# Designing an antibody Fv against a Marispirochaeta peptidyl-prolyl cis-trans isomerase

Target: MKIAQDTVVFIDYILNDGDGNLLEKSDREENFAYLHGYGQLPTKLEEALEGKEAGARVQVSLSPEEGFGDRDEKQIISVPRDRFPEDEEIVNGLQVEAETDHGHQVFTIIDIQDNTVTLDGNHPYAGVDLDFDVTVAQVRAATEEELDHGHVHTGDHHH

Starting Fv, each chain numbered sequentially: VH: QVQLVQSGAEVKKPGSSVKVSCKASGYSSTLGMLHWVRQAPGQGLEWMGVIIPVFGIIDYNQRFKGRVTITADESTSTAYMELSSLRSEDTAVYYCARVHLLIEVIDYWGQGTLVTVSS VL: DIVMTQTPLSLSVTPGQPASISCRSSRSPLSSNGNTLLHWYLQKPGQSPQLLIYKVSNQYIGVPDRFSGSGSGTDFTLKISRVEAEDVGVYYCSQLLHTLATFGQGTKLEIK

In silico complex, binder last:
């Protein structure tokens, strides 16, 4: 059976960033399952799976815009070091909350100088290319109940 | 299968520290985005913090500021949570939990580590 | 921080009857990529939490079809169409916006 609208698809995948660092890998014994045609996966990945069948291997790269978003340089701000209490240890990579013109926002500390701390308000995965390597394990038609609920029904695995 | 295996239960005195380990095992051995969550007896789930080792990102719940340290060793696929200056109210089950990045949710939980703080 | 408020905090339900649990967030858990990062967990007695529903309405693999989620903005609902004895435990709504995870107070479901 080929992947199409209203099919239930079981996949194994490996997800790397654009530098080849492993971000995530599916469980070989418990495939990830989704209902095709309803946007349950990133659009580009779902499109690349269309028309494939069990045993197919698909490699898809998502740009940051197609994934977790582009980096926004306007989200990078500098604040005085004295905004942080002297008894508080701060390090690069630590997330802090700061008040902005748009309310409270979470930032990551990316640089600490004598009198200035540079903060990054972007999502941690912003600007990351996503490289998927997907194997289709199984394809079946969705049941009427699955279509009515918009859910995949599997009877025997959870955890 | 992906499993998060935590260190065993501990009994501690007030004022001491505890360090709980969490090892990712199986064929998916990356720590990913790893959260720490605790649950005092009869109470709800309380978020403690998160680490994303590949990006060097760490965040802490402000309620634990200064008492919690979260670290990771990617070479052993092991994360650690250390809680210092222990009090009786820190008696809880401590969980590590990993984010399933494709679907943006915590779906893998460790078995939990009971830490009992008593004199 | 985002505060998650569940109602009711306790339910006693006759087997076969429906149940409904509400969750309200202090701010929308809407991510910049358009996903609403609102999730539901069940913690059975003596176990770690287990995922039921992710991103508002998507049923996790292996979860019975009697569980469904809905909602938008700041108001979300978990429904169980027919409660069974195995559904006993504490239900949590949760949000995962960026790196911040927060949980509702929990709703204890019991069979009467």
């Amino acid at each position: 059976m080929k992947i199409a609208q209203d099919t239930v698809v079981f996949i194994d995948y490996i997800l790397n960033d654009g530098d080849g660092n492993l971000l995530e890998k599916s469980d070989r014994e418990e495939n990830f399952a989704y209902l095709h045609g309803y946007g349950q996966l990133p659009t580009k990945l779902e499109e690349a799976l269309e028309g494939k069948e069990a045993g197919a291997r698909v490699q898809v790269s998502l740009s940051p815009e197609e994934g977790f978003g582009d980096r926004d340089e306007k989200q990078i701000i500098s604040v005085p070091r004295d905004r942080f209490p002297e008894d508080e240890e701060i390090v690069n990579g630590l997330q802090v909350e700061a008040e902005t013109d748009h309310g409270h926002q979470v930032f990551t500390i990316i640089d600490i100088q004598d009198n200035t701390v540079t903060l990054d308000g972007n999502h941690p995965y912003a600007g990351v290319d996503l490289d998927f390597d997907v194997t289709v394990a199984q394809v079946r038609a969705a049941t009427e109940e699955e279509l009515d609920h918009g859910h995949v029904h599997t009877g025997d695995h959870h955890h | 299968q992906v499993q998060l295996v935590q260190s065993g239960a501990e009994v501690k005195k007030p004022g001491s520290s505890v360090k709980v380990s969490c090892k990712a095992s199986g064929y998916s051995s990356t720590l990913g985005m790893l959260h720490w969550v605790r649950q005092a007896p009869g109470q709800g789930l309380e978020w403690m913090g998160v680490i994303i080792p590949v990006f060097g990102i760490i965040d802490y719940n402000q309620r634990f500021k200064g008492r919690v340290t979260i670290t990771a060793d990617e070479s052993t696929s092991t994360a650690y949570m250390e809680l210092s200056s222990l009090r009786s109210e820190d008696t809880a089950v401590y969980y590590c939990a990993r984010v399933h990045l494709l679907i943006e949710v915590i779906d893998y939980w460790g078995q939990g580590t009971l830490v009992t703080v008593s004199s | 921080d985002i505060v998650m408020t569940q109602t009711p905090l306790s339910l006693s339900v006759t087997p076969g009857q429906p149940a409904s649990i509400s969750c309200r967030s202090s701010r929308s858990p809407l991510s910049s990529n358009g996903n609403t990062l609102l999730h539901w967990y069940l913690q059975k007695p003596g176990q770690s939490p287990q995922l039921l529903i992710y991103k508002v309405s998507n049923q996790y693999i292996g979860v019975p079809d009697r569980f469904s989620g809905s909602g938008s903005g700041t108001d979300f609902t978990l429904k169980i169409s027919r409660v069974e004895a195995e559904d006993v435990g504490v239900y949590y709504c949760s949000q995962l916006l960026h790196t911040l995870a927060t949980f509702g107070q929990g709703t204890k479901l019991e069979i009467k």

All structures and outcomes here are computed predictions, not experimental results.

## Step 1: VH L101I, VL S32F, VL N58F

VH Leu101, in CDR-H3, lies against Leu23, Glu24 and Tyr125 (residues without VH or VL are the target's). VL Ser32 grazes Phe68, and VL Asn58 grazes Gln40.

One would expect this variant to bind about as tightly as the template, the best design so far, which stays. The isoleucine adds Leu15 and Phe68 and both phenylalanines find contacts, but losses in CDR-H2 may offset this.

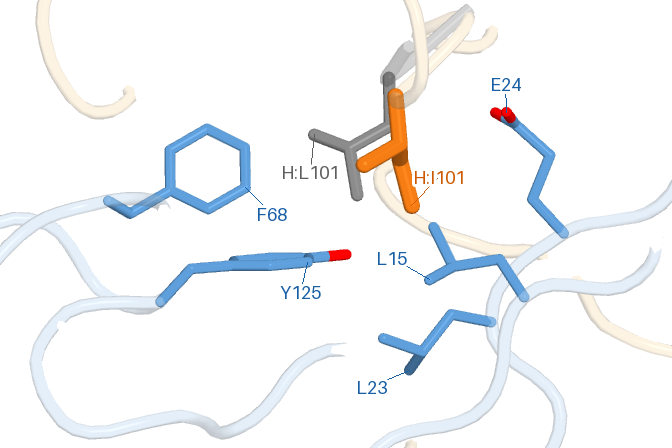
VH L101I near Leu23, Glu24 and Tyr125, with the old side chain gray, the new one orange and target residues blue. Each close-up shows one of several predicted models, with close polar atoms joined by dashes; the text goes by what most predictions agree on, which may be fewer bonds.

## Step 2: VH G56R, D59N, L101Y

VH Gly56 brushes Asn92 and Gly93, VH Asp59 rests on Gln95, and VH Leu101 is swapped again.

Predicted binding is weaker, so the template stays. The asparagine and tyrosine gain hydrogen bonds to Gln95 and Tyr125 respectively, while VH Phe55 loses Pro124. These contacts do not clearly explain the drop.

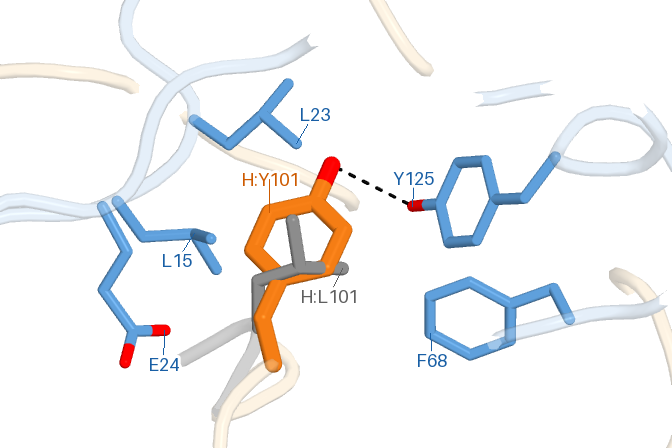
VH L101Y among Leu15, Leu23, Glu24 and Tyr125.

## Step 3: VH L102D, VL R27K, VL Y54M

VH Leu102 nestles among Tyr13, Phe32, Leu41, Pro42 and Phe132, its backbone hydrogen-bonded to Glu24. VL Arg27 has no stable contact, and VL Tyr54 skims Phe32.

The computed consequence is a large loss, and the swaps are dropped. No reliable binding mode emerges. Burying a charge in a hydrophobic pocket is the likeliest cause.

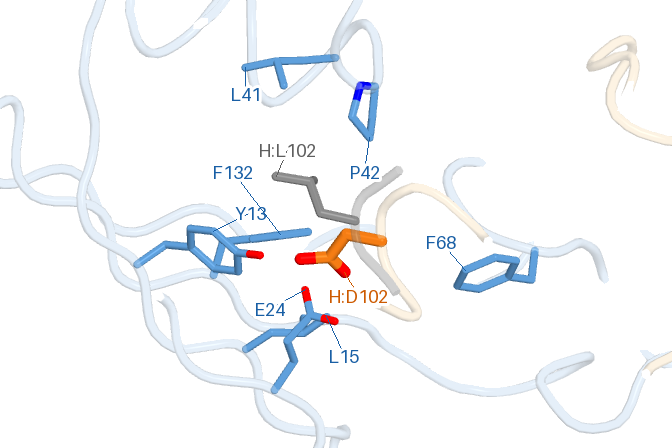
VH L102D overlaid on the template's pose, near Tyr13, Leu41 and Phe132.

## Step 4: VH G56D, VH I58Y, VL N33V

VH Ile58 forms backbone hydrogen bonds with Gly93 and Gln95. VH Gly56 lightly touches Asn92 and Gly93, as VL Asn33 does Gly67 and Phe68.

Carrying these swaps, the binder is predicted to bind better and becomes the template. The tyrosine keeps the backbone bonds and adds packing against Val91, Gly93 and Leu94, plausibly reinforcing the pairing. The other two remain peripheral.

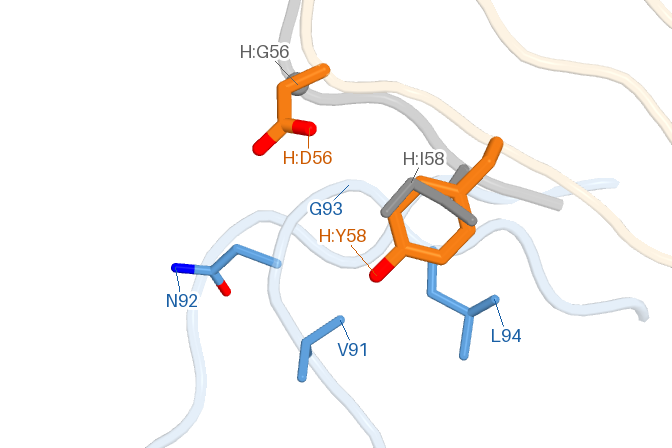
VH I58Y and G56D beside Val91, Asn92, Gly93 and Leu94.

## Step 5: VH T30I, VH L102W, VL S32G

VH Thr30 touches Leu22, VH Leu102 occupies its pocket, and VL Ser32 brushes Phe68 and Gly69.

One would expect much weaker binding, so the template stands. The tryptophan reaches the pocket but loses the backbone bond to Glu24, and the pose shifts, suggesting it is too bulky. Neither other new residue holds a contact.

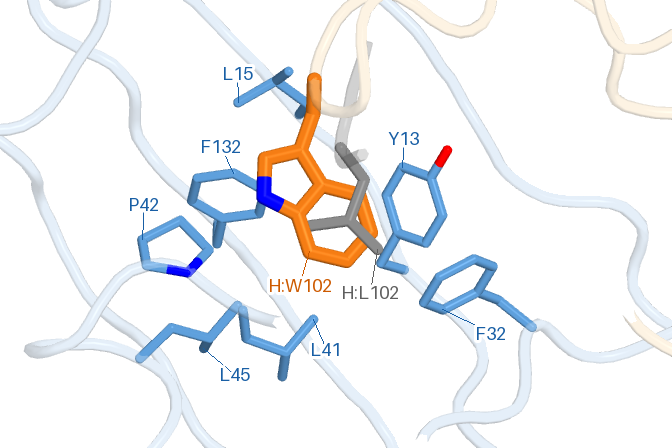
VH L102W among Tyr13, Phe32, Leu41 and Phe132.

## Step 6: VH V54S, D56S, I57V, L102Q

VH Val54 contacts Leu23, VH Asp56 skims Asn92 and Gly93, and VH Ile57 meets Gln95, Thr108 and Pro124. VH Leu102 is the pocket residue.

This variant is predicted to bind far less tightly and is discarded. The model cannot place it with confidence. Even an uncharged polar side chain may suit the pocket poorly, though the trimmed CDR-H2 could contribute.

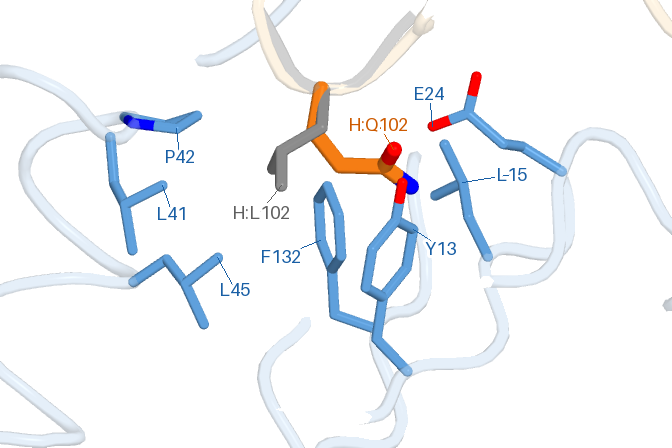
VH L102Q overlaid on the template's pose, near Tyr13, Leu41 and Phe132.

## Step 7: VH Y27W, VH S29R, VH D59Y, VL I61L

VH Tyr27 contacts Lys25 and Arg28, VH Ser29 grazes Leu22, VH Asp59 meets Gln95, and VL Ile61 touches Ala33.

Modelled binding hardly changes, and the template stays. The tryptophan hydrogen-bonds to Asp27 instead of Lys25, the arginine finds no partner, and the leucine moves to Thr154. The new tyrosine gains Thr108 as VH Ile57 loses it, so contacts seem mostly traded.

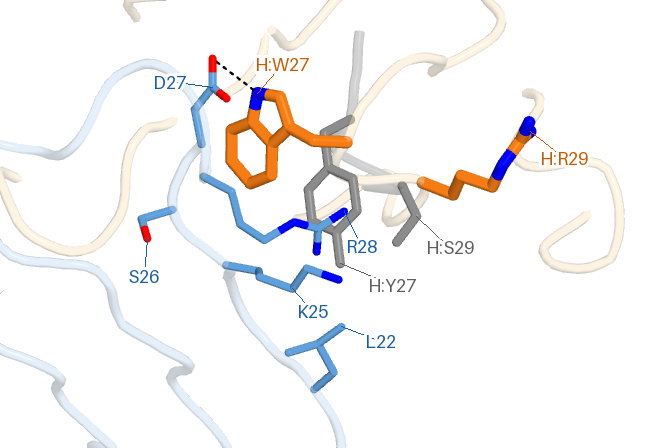
VH Y27W and S29R near Leu22, Lys25, Asp27 and Arg28.

## Step 8: VH M33F, D56G, Y58T

VH Met33 leans on Tyr125, VH Asp56 sits near Asn92, and VH Tyr58 covers Val91, Gly93 and Leu94.

With these swaps, predicted binding worsens, and the template is kept. The phenylalanine still meets Tyr125. The threonine retains the backbone bonds but loses the packing, which supports, without proving, a role for the tyrosine ring.

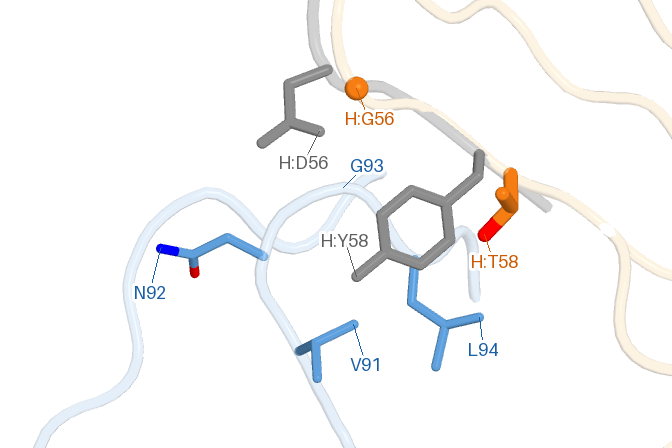
VH Y58T and D56G beside Val91, Asn92, Gly93 and Leu94.

## Step 9: VH T30W, M33I, V54I, F55Y

VH Thr30 touches Leu22 and VH Val54 touches Leu23. VH Met33 and VH Phe55 lie against Tyr125, the latter also against Pro124.

One would expect tighter binding, and this becomes the template. The tryptophan spans Leu22, Glu24 and Lys25 and hydrogen-bonds to Leu23's backbone. The tyrosine keeps Tyr125 and bonds to Asp17. VH Ile33 holds Tyr125, while VH Ile54 shifts to Asn21. Both aromatics combine packing with a polar anchor, so either could explain the gain.

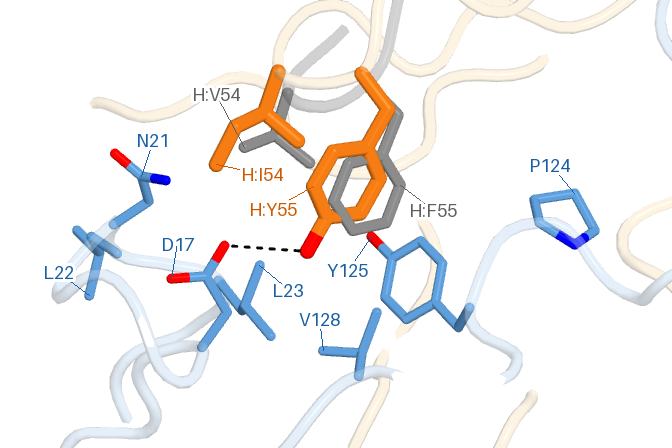
VH F55Y and V54I near Asp17, Asn21, Leu23 and Tyr125.

## Step 10: VH D59P, VL S57G, VL T99H

VH Asp59 rests on Gln95, VL Ser57 makes a backbone hydrogen bond with His151, and VL Thr99 grazes Gln95, His123 and Pro124.

Predicted affinity falls, and the template remains. The histidine bonds to His123, but the glycine loses His151 and VH Tyr58 loses both backbone bonds. The neighboring proline probably distorts that pairing.

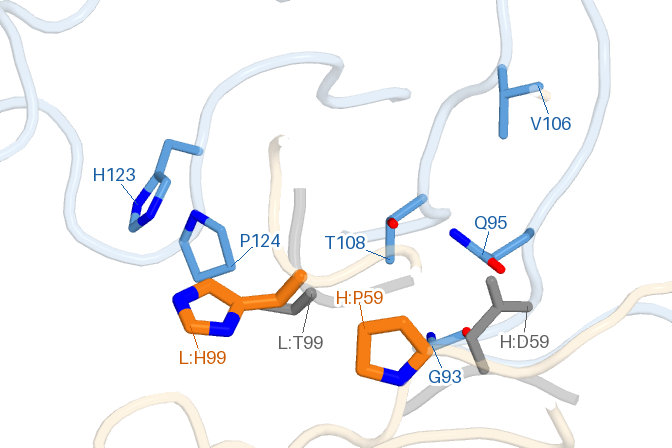
VL T99H and VH D59P near Gly93, Gln95, His123 and Pro124.

## Step 11: VL I61K, H98W, A101V

VL Ile61 touches Thr154, VL His98 contacts His123, and VL Ala101 has no lasting partner.

The computed consequence is a gain, giving a new template. The lysine forms salt bridges with Asp27 and Glu30, and the tryptophan spreads across Phe68, His123, Pro124 and Tyr125. The valine makes no steady contact. Charge pairing and broader aromatic packing may both help.

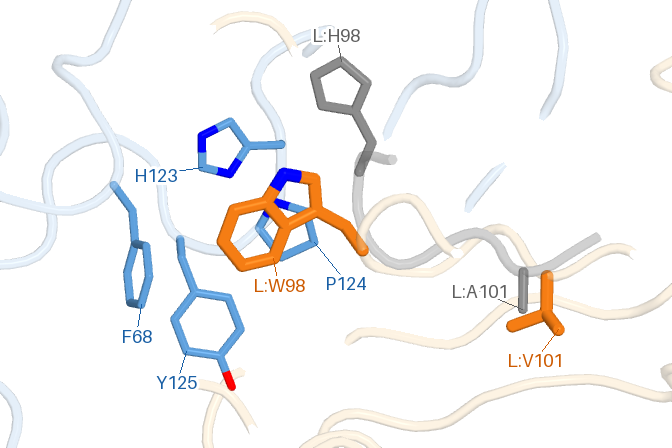
VL H98W and A101V, with Phe68, His123, Pro124 and Tyr125.

## Step 12: VH I54R, Y55D, H100L

VH Ile54 skims Asn21 through Leu23. VH Tyr55 bonds to Asp17 and lies on Tyr125 and Val128. VH His100 bonds to Tyr13 and contacts Glu24 and Phe32.

Carrying these swaps, the binder is predicted to bind worse, so the template stays. The arginine pairs with Asp17 and the aspartate bonds to Tyr125, but that apparently cannot replace the aromatic ring and the leucine's lost Tyr13 and Phe32 contacts.

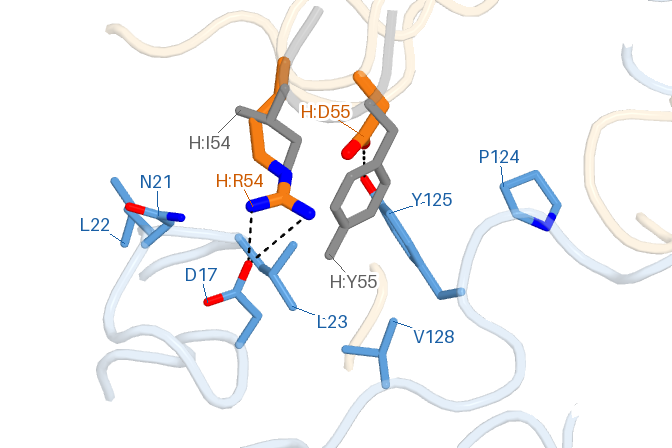
VH I54R and Y55D near Asp17, Leu23, Tyr125 and Val128.

## Step 13: VH Y27T, VH I54L, VH Y55I, VL T99D

VH Tyr27 contacts Lys25 and Arg28, and VL Thr99 hydrogen-bonds to Gln95. VH Ile54 and VH Tyr55 sit as before.

One would expect weaker binding, and the template holds. The leucine reaches Asn21, but the threonine loses Lys25, the isoleucine Asp17 and Val128, and the aspartate Gln95. VL Trp98 also leaves Phe68 and Tyr125. These losses probably add up.

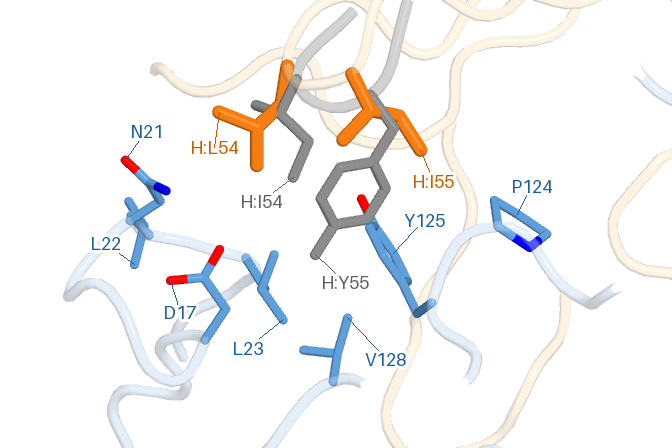
VH Y55I and I54L near Asp17, Asn21, Pro124 and Tyr125.

## Step 14: VH Y27E, VH I57L, VL W98T, VL T99L

VH Tyr27 lies on Lys25 and Arg28, VH Ile57 on Gln95 and Pro124, and VL Trp98 on the patch around His123. VL Thr99 bonds to Gln95.

This variant is predicted to bind less tightly and is set aside. The glutamate pairs with Arg28 but approaches the like-charged Asp27 and Glu29. The threonine keeps only His123, and both leucines lose Gln95, although VL Leu99 gains packing on His123 through Tyr125. Repulsion and lost contacts may share the blame.

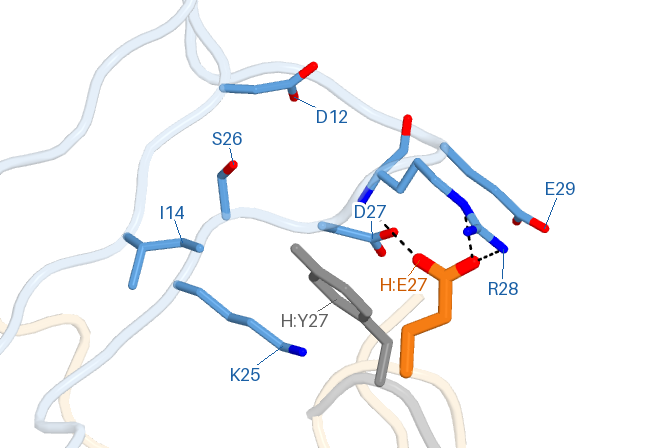
VH Y27E near Lys25, Asp27, Arg28 and Glu29.

## The resulting design

The best design carries the swaps from steps 4, 9 and 11, and is predicted to bind far better than the start.

Final Fv: VH: QVQLVQSGAEVKKPGSSVKVSCKASGYSSWLGILHWVRQAPGQGLEWMGVIIPIYDIYDYNQRFKGRVTITADESTSTAYMELSSLRSEDTAVYYCARVHLLIEVIDYWGQGTLVTVSS VL: DIVMTQTPLSLSVTPGQPASISCRSSRSPLSSVGNTLLHWYLQKPGQSPQLLIYKVSNQYKGVPDRFSGSGSGTDFTLKISRVEAEDVGVYYCSQLLWTLVTFGQGTKLEIK

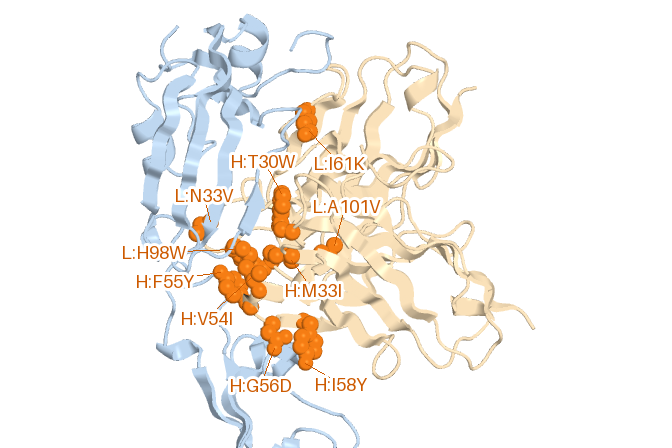
The final complex, with the target pale blue, the binder pale orange and changed side chains as orange spheres.

## What this target wants

The predictions favor leucine at VH 102, in the pocket of Tyr13, Phe32, Leu41 and Phe132, beside a histidine at VH 100 that bonds to Tyr13. Around this core they favor aromatics: tryptophan at VH 30 over Leu22 and Lys25, tyrosine at VH 55 linking Asp17 and Tyr125, tyrosine at VH 58 over Val91 and Leu94, and tryptophan at VL 98 against Phe68 and His123 through Tyr125. Lysine at VL 61 complements Asp27 and Glu30.

They disfavor charged, polar or oversized residues at VH 102, proline beside the backbone pairing with Gly93 and Gln95, and small replacements for the interface aromatics. Because swaps always came in groups, each single-position preference remains an inference.